# Substitutions in a minibinder against RecR

The target is recombination protein RecR from Orientia tsutsugamushi.

Target sequence: MHKDSNIIDELIFSFAQLPGLGNRSARRIVLYLMQDKEVRIKNLNNQLTSVLNNIMECDYCGNLDIVSICNICKHSERDSSTIAVVESVADLWALERSKVFKGWYHVLGKTLSAVSGNDAVNSLKLPKLLNRIREYKVQEIILATNSTIDGQMTAFFVIDYLKDENLKISKLASGIPLGGELDYLDEGTLLAAFKARQSHDLL

Starting binder sequence: MRVRVEGEDYEVLVHWHNGKVFLGIEQNGEVQLFLYDGERVVSPHAKDTPELRRLRQKLADAETDEEIREAAKEIIRWARSQ

Here is the predicted structure of the unmutated complex.
């Protein structure tokens, strides 16, 4: 730590590292918090601490929740015959906000470009997916990775891993913009993509 | 990894798993070629030919980053000639 650094500057720097924030926005946020520290800082700190102590990854799908089996996986009204494979929790939450998909999820958490060597199967949590497919007799896997080269290559890797299972494997329709993230799509666009989904054999 | 062939830049992803090689080649945000070892080619411009199989084997046998780059460049040159 340099002699010229202080705790205020360090906090501004920390906020500036967050997605969507720059130095100007981070400074405004920190100033706002300091103007009423006993309410604003203390409340934020308490909420951050609560999340830190309670947040965990769902044992089944990889979603983030405050319990070990997330809200989605424990609801009996979900269609257990279909799993949508997504790259991230943000994608899962986007699909949930749209309310167009009624099945279960599998969150990969990474793509192939972020995985080294022979650890891709475990890094993408594919054994958990396979166990779930077999235990619950899942009938369809829908690949909902991004349309980037990395996302498409990851989708093919998953297809190859599951090739010996008696499954229907499909991909969301190609109408999603190139490089688009599911997080930014509206409900109507997502519904159309699910309704028009294609068997991987046609790709 | 990025590679340059004949003045053009490409983004190349290569992954090995259980004796299979997965290759993705992209230029300007558009997928140019997907190769899946031995059984599947997904490309608008490539057919599964003896020449492409030889190039894939060269990539599968590559052990160093330089060997990987050269094998990928050969595949890109082949794809451009189609």
């Amino acid at each position: 730590m340099h002699k010229d650094s202080n705790i205020i500057d360090e906090l501004i720097f920390s906020f500036a590292q967050l997605p969507g924030l720059g130095n100007r926005s981070a400074r405004r946020i920190v100033l706002y918090l300091m103007q009423d520290k006993e309410v604003r800082i203390k409340n934020l700190n308490n909420q951050l601490t609560s999340v830190l102590n309670n947040i965990m990854e769902c044992d089944y799908c990889g979603n983030l929740d405050i319990v070990s089996i997330c809200n989605i996986c424990k609801h009996s009204e979900r269609d257990s015959s279909t799993i949508a494979v997504v790259e991230s929790v943000a994608d899962l939450w986007a699909l949930e906000r749209s309310k167009v998909f009624k099945g279960w999820y599998h969150v990969l958490g990474k793509t192939l470009s972020a995985v080294s060597g022979n650890d891709a199967v475990n890094s993408l949590k594919l054994p958990k997916l396979l166990n779930r497919i077999r235990e619950y007799k899942v009938q369809e896997i829908i690949l909902a990775t991004n349309s980037t080269i990395d996302g498409q290559m990851t989708a093919f890797f998953v297809i190859d891993y599951l090739k010996d299972e008696n499954l229907k494997i499909s991909k969301l329709a190609s109408g999603i913009p190139l490089g688009g993230e599911l997080d930014y799509l509206d409900e109507g666009t997502l519904l159309a993509a699910f309704k028009a989904r294609q068997s991987h054999d046609l790709l | 990894m990025r590679v340059r062939v004949e003045g053009e830049d490409y983004e190349v992803l290569v992954h090995w798993h259980n004796g299979k090689v997965f290759l993705g080649i992209e230029q300007n945000g558009e997928v140019q070629l997907f190769l899946y070892d031995g059984e599947r080619v997904v490309s608008p411009h490539a057919k599964d030919t003896p020449e492409l199989r030889r190039l894939r084997q060269k990539l599968a046998d590559a052990e160093t980053d330089e060997e990987i780059r050269e094998a990928a460049k050969e595949i890109i040159r082949w794809a451009r000639s189609q």

Nothing here has been measured in an assay: all structures and effects on binding are computed predictions.

Step 1. With V14N+F22W+G24V in the binder, binding is expected to decrease relative to the parent, meaning the best design so far, here the starting sequence. The substitutions make strand 2 more polar and strand 3 bulkier. Neither design has a reliable placement on RecR, so contacts cannot explain the drop.

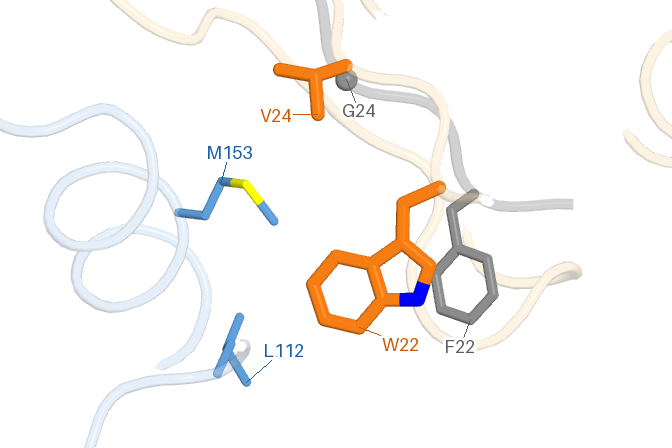
F22W and G24V near target L112 and M153, with the parent overlaid on the new pose, old side chains gray, new ones orange and target residues blue. The close-ups each come from a single predicted structure, whose polar contacts are dashed; the discussion ignores those that don't recur across predictions.

Step 2. The predicted effect of L13N+L23N+V31L is reduced target engagement. Two strand leucines become asparagine, which generally suits a sheet less well. That may matter, but the binder's placement is still uncertain, and the starting sequence remains the parent.

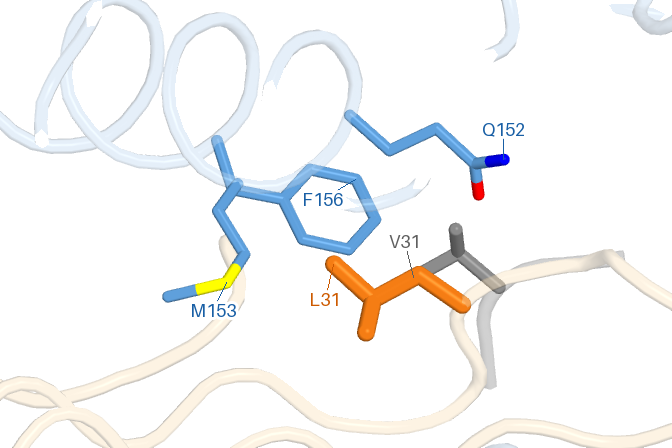
V31L near target Q152, M153 and F156, with the parent overlaid on the new pose.

Step 3. L13M+H15F+V31I is predicted to enhance affinity and becomes the parent. A well-defined complex now appears. Flexible M13 lies against target L112, S113, I149, D150 and M153, while the F15 ring meets target L112, V115, S116, G117, A120 and F157. On strand 4, I31 touches target I149 and Q152. Covering this largely nonpolar surface probably helps, though no single substitution can take the credit.

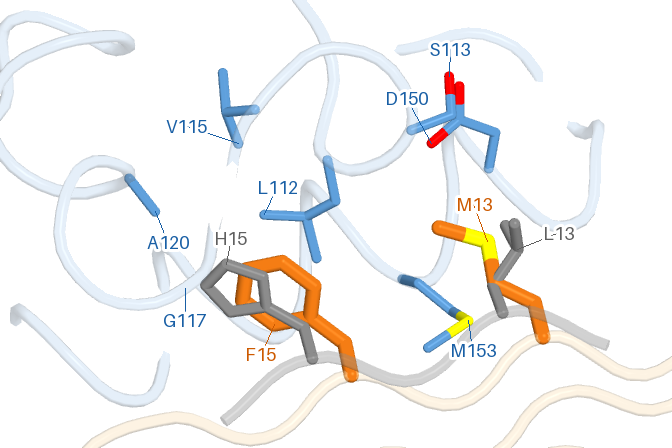
H15F and L13M among target L112, S113, V115, G117, A120, D150 and M153.

Step 4. Once M13I+F15D+Y36S is introduced, binding is expected to weaken. I13 and D15 only graze the target, S36 loses the tyrosine's hydrogen bond to target D160, and the binder shifts. Putting a carboxylate where a ring covered nonpolar residues is one plausible cost.

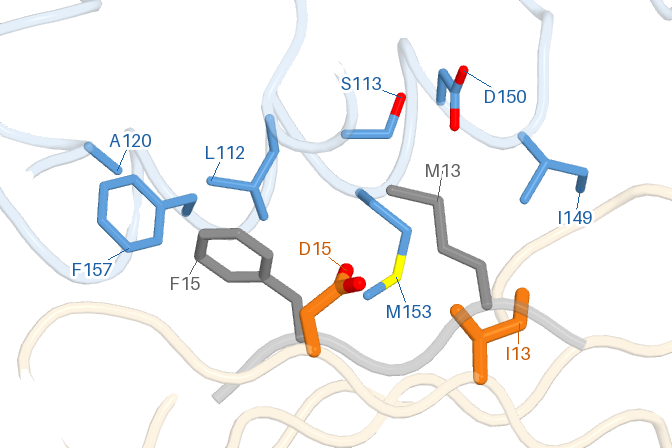
F15D and M13I beside target L112, S113, A120, I149, D150, M153 and F157.

Step 5. K20E+F22K+G24F sharply reduces modelled engagement. The variant removes a positive charge near target K163, but it also gives up F22's packing against target F157 and D160 and puts a ring where glycine sat close to target I149 and M153. No reliable placement survives, so lost packing and crowding are only possible explanations.

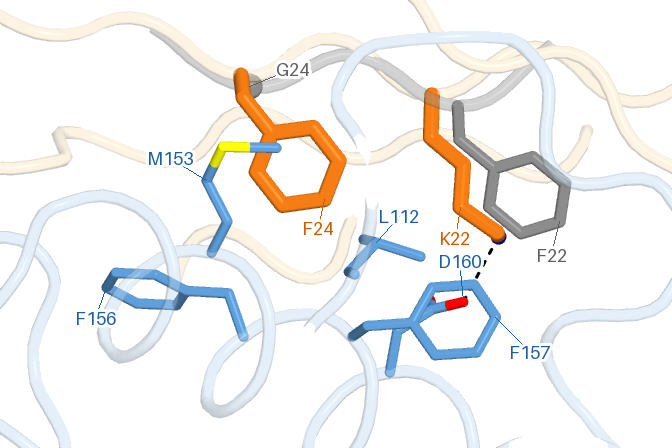
F22K and G24F near target L112, M153, F156, F157 and D160, with the parent overlaid on the new pose.

Step 6. P44E is computed to be strongly affinity-enhancing and is carried forward. The loop proline has no lasting target contact, whereas glutamate forms a salt bridge with target K171 and both hydrogen-bonds to and rests against target H200. This polar anchor may also help seat the sheet: binder F22, L33 and L35 gain contacts with target M153, Q152 and F156, respectively.

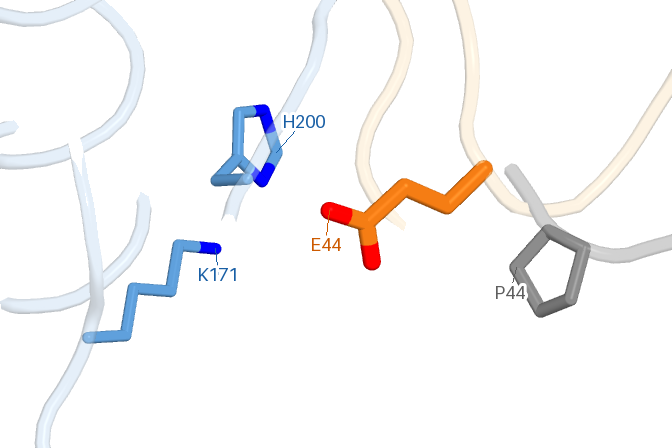
P44E with target K171 and H200, with the parent overlaid on the new pose.

Step 7. With F15I+I31S+F34V, binding is expected to fall far below the parent's. The complex becomes uncertain. F34 only brushes target F156 in the parent, so shrinking the better-packed F15 and I31 seems the likelier cause, although the effects cannot be separated.

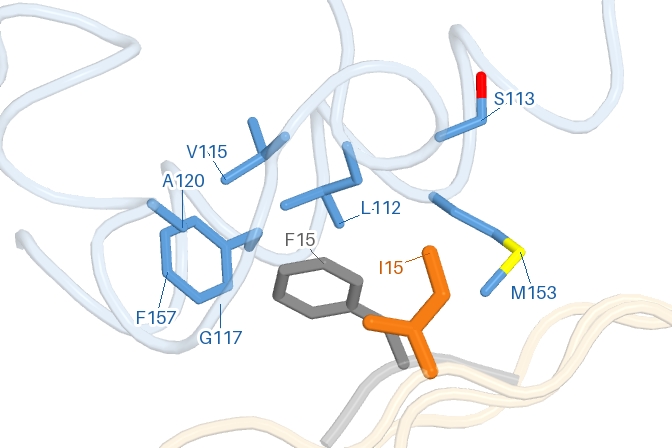
F15I among target L112, S113, V115, G117, A120, M153 and F157.

Step 8. The predicted effect of M13N+F22L+E44S is a large loss of engagement. N13 keeps only target I149 and M153, L22 no longer reaches target F157 or D160, and S44 loses the links to target K171 and H200. Both the nonpolar core and the loop anchor appear to suffer.

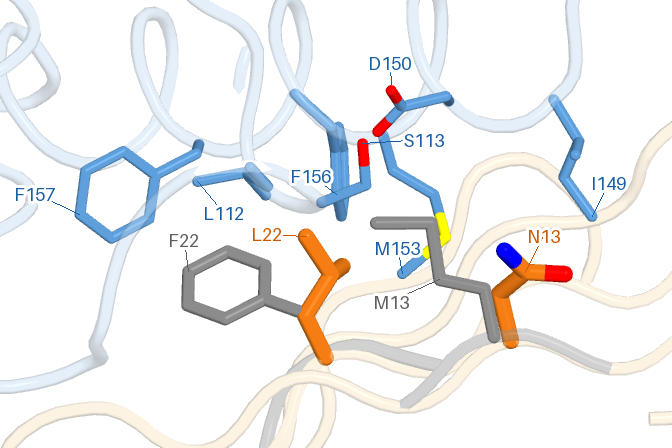
M13N and F22L with target L112, S113, I149, D150, M153, F156 and F157.

Step 9. M13S alone is predicted to be strongly affinity-reducing. The binder no longer settles convincingly on RecR. Small, polar serine presumably cannot fill the space that methionine spans between target L112 and M153.

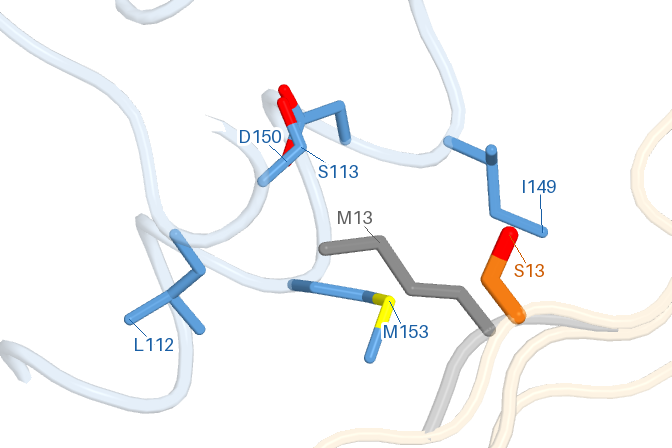
M13S beside target L112, S113, I149, D150 and M153.

Step 10. Once M13L+F15V+E44P is in place, binding is expected to drop steeply. L13 loses target L112 and I149, V15 retains only target L112 and S116, and proline removes the loop's polar links. New contacts from binder V14 and H17 apparently fail to compensate.

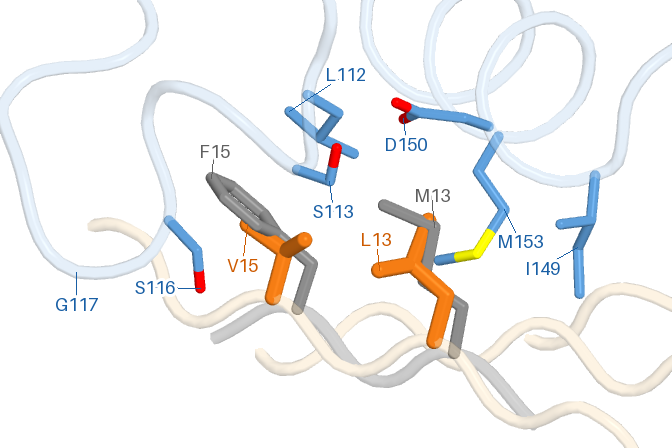
M13L and F15V with target L112, S113, S116, G117, I149, D150 and M153.

Step 11. M13F lowers modelled engagement. The ring still meets target I149 and M153 but loses target L112, S113 and D150, and binder E44 loses its hydrogen bond to target H200. Hydrophobicity alone seems insufficient here, and methionine's slender, flexible shape probably matters.

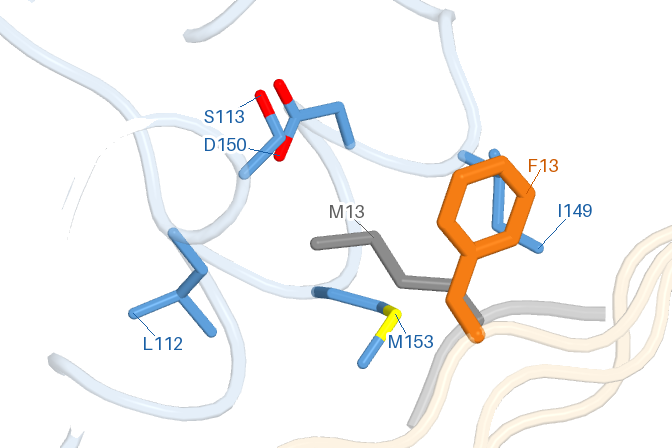
M13F beside target L112, S113, I149, D150 and M153.

Step 12. L23M+G29F+I31Q is computed to reduce affinity greatly. Q31 gains hydrogen bonds to target Q152 and the backbone of target S147 and T148, while M23 and F29 offer little or no contact. Meanwhile, binder F22 loses target F156, and binder L33 loses target Q152 and M153. The added hydrogen bonds may not repay that lost packing.

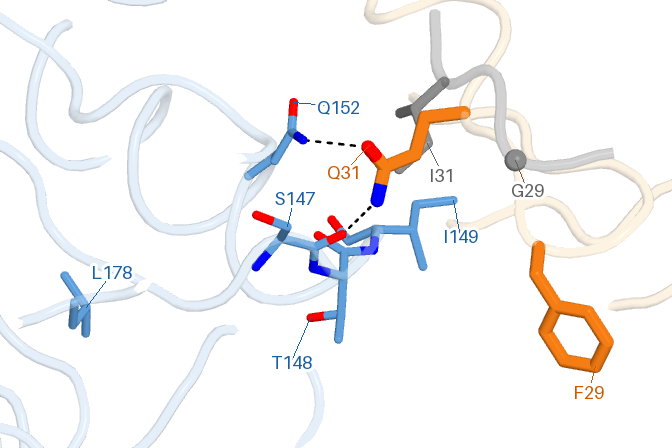
I31Q and G29F near target S147, T148, I149, Q152 and L178.

Step 13. With K20H, binding is expected to stay about level, so the parent is kept. Lysine forms a salt bridge with target D160 but sits near the like charge of target K163. Histidine hydrogen-bonds to the same aspartate, perhaps giving up some attraction and some repulsion together.

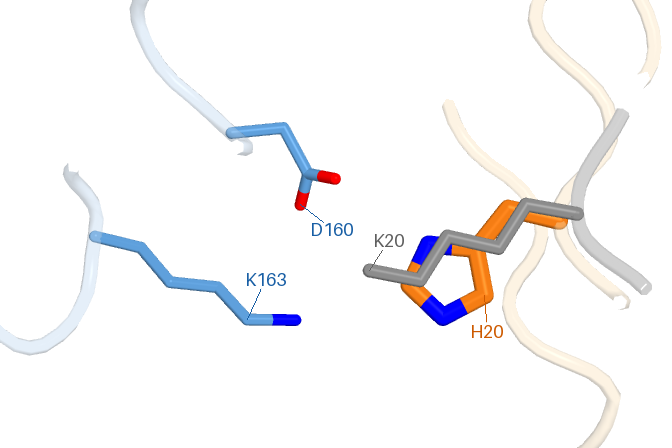
K20H with target D160 and K163.

Step 14. R56M improves predicted engagement and joins the parent. The position lies in the binder's first helix, where neither arginine nor methionine makes a lasting target contact. The interface contacts do not explain this gain.

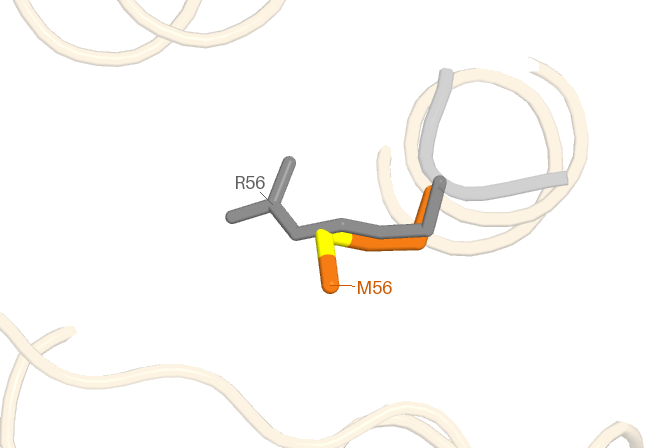
R56M, with no target residue close enough to draw.

Step 15. M13I+H17I+L23V is predicted to be affinity-reducing. I13 holds only target I149 and M153, while I17 trades a hydrogen bond to the backbone of target G117 for packing. V23 remains marginal. Binder F15 also loses target V115, S116 and G117, suggesting that its fit depends on its strand neighbours.

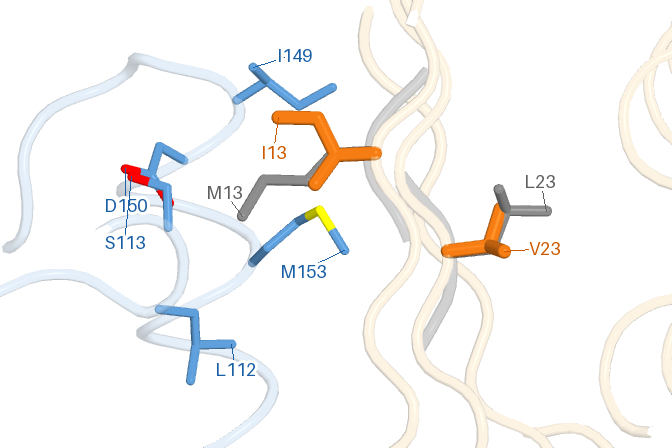
M13I and L23V near target L112, S113, I149, D150 and M153.

Step 16. Once W16Y+N18T+G24I is introduced, binding is expected to decrease. Positions 16 and 18 stay peripheral. I24 now presses against target I149, Q152 and M153, but binder I31 and L33 between them lose those same partners. The added bulk seems to displace existing packing.

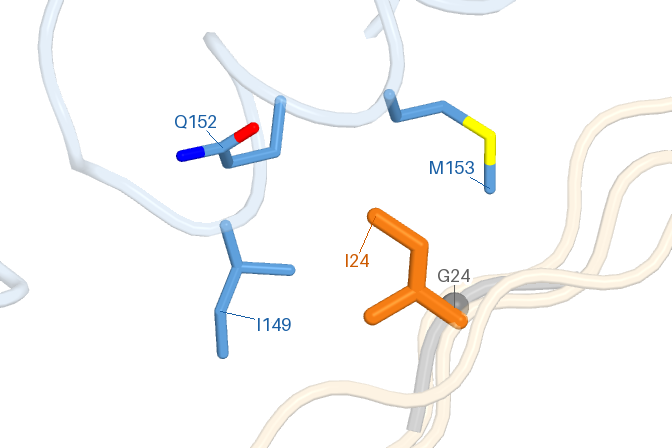
G24I against target I149, Q152 and M153.

Step 17. W16K+F22W+L33V leaves modelled engagement comparable to the parent's and is not carried forward. W22 and V33 keep their predecessors' partners along the target helix from Q152 to D160, and K16 only skims target G117. Positions 22 and 33 appear to tolerate these nonpolar size changes, at least together.

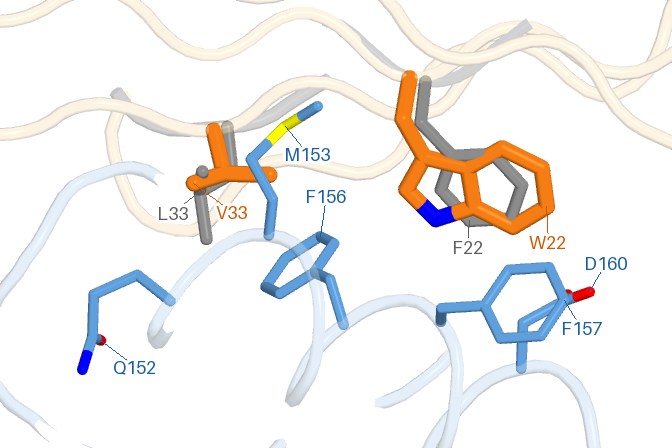
F22W and L33V with target Q152, M153, F156, F157 and D160.

Step 18. W16F+V42I+I75V is predicted to be affinity-neutral, and the parent stands. I42 rests on target L202 just as valine does, F16 stays at the margin, and V75 is off the interface. These conservative substitutions seem to preserve the contacts that matter.

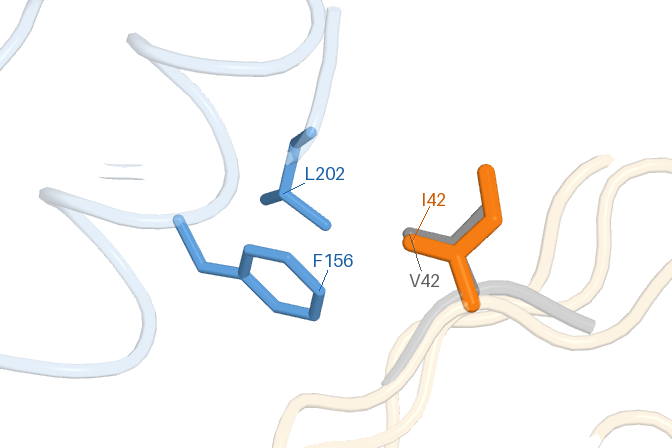
V42I near target F156 and L202.

The best design comes from step 14 and carries L13M+H15F+V31I+P44E+R56M. It has a confidently modelled interface and is predicted to bind far better than the start.

Final binder sequence: MRVRVEGEDYEVMVFWHNGKVFLGIEQNGEIQLFLYDGERVVSEHAKDTPELRRLMQKLADAETDEEIREAAKEIIRWARSQ

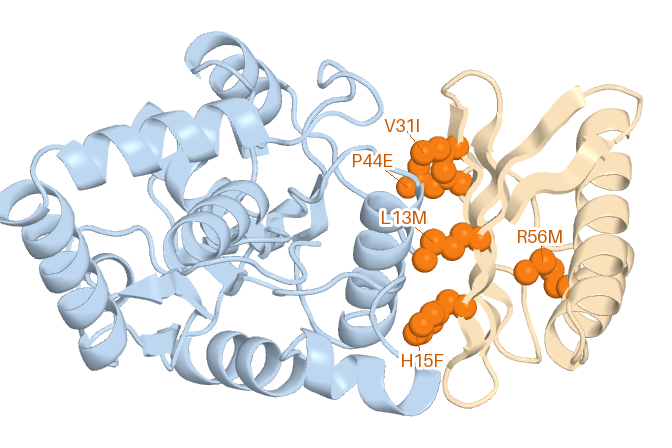
The final complex, with RecR pale blue, the binder pale orange and side chains that differ from the start as orange spheres.

The predictions favor a nonpolar sheet face covering two parts of RecR: the stretch from L112 to A120 and the helix from I149 to D160. At binder position 13 they prefer methionine, which bridges both and outperforms serine and phenylalanine in single substitutions. Evidence from combined substitutions supports phenylalanine at 15, an aromatic ring at 22, isoleucine at 31 and an aliphatic residue at 33. Binder L35 and V42 extend the packing.

Around that core, they favor glutamate at binder position 44. It hydrogen-bonds to target H200 in the final model, although its earlier salt bridge to target K171 is not seen there. Binder H17 bonds to the backbone of target G117, and either lysine or histidine at 20 can pair with target D160. Methionine at 56 is preferred to arginine for reasons the contacts leave open.

The predictions argue against small or polar residues in the core and against bulk in place of binder G24, though most such changes are seen only in combination. New contacts that come at the expense of the central packing are not expected to improve binding.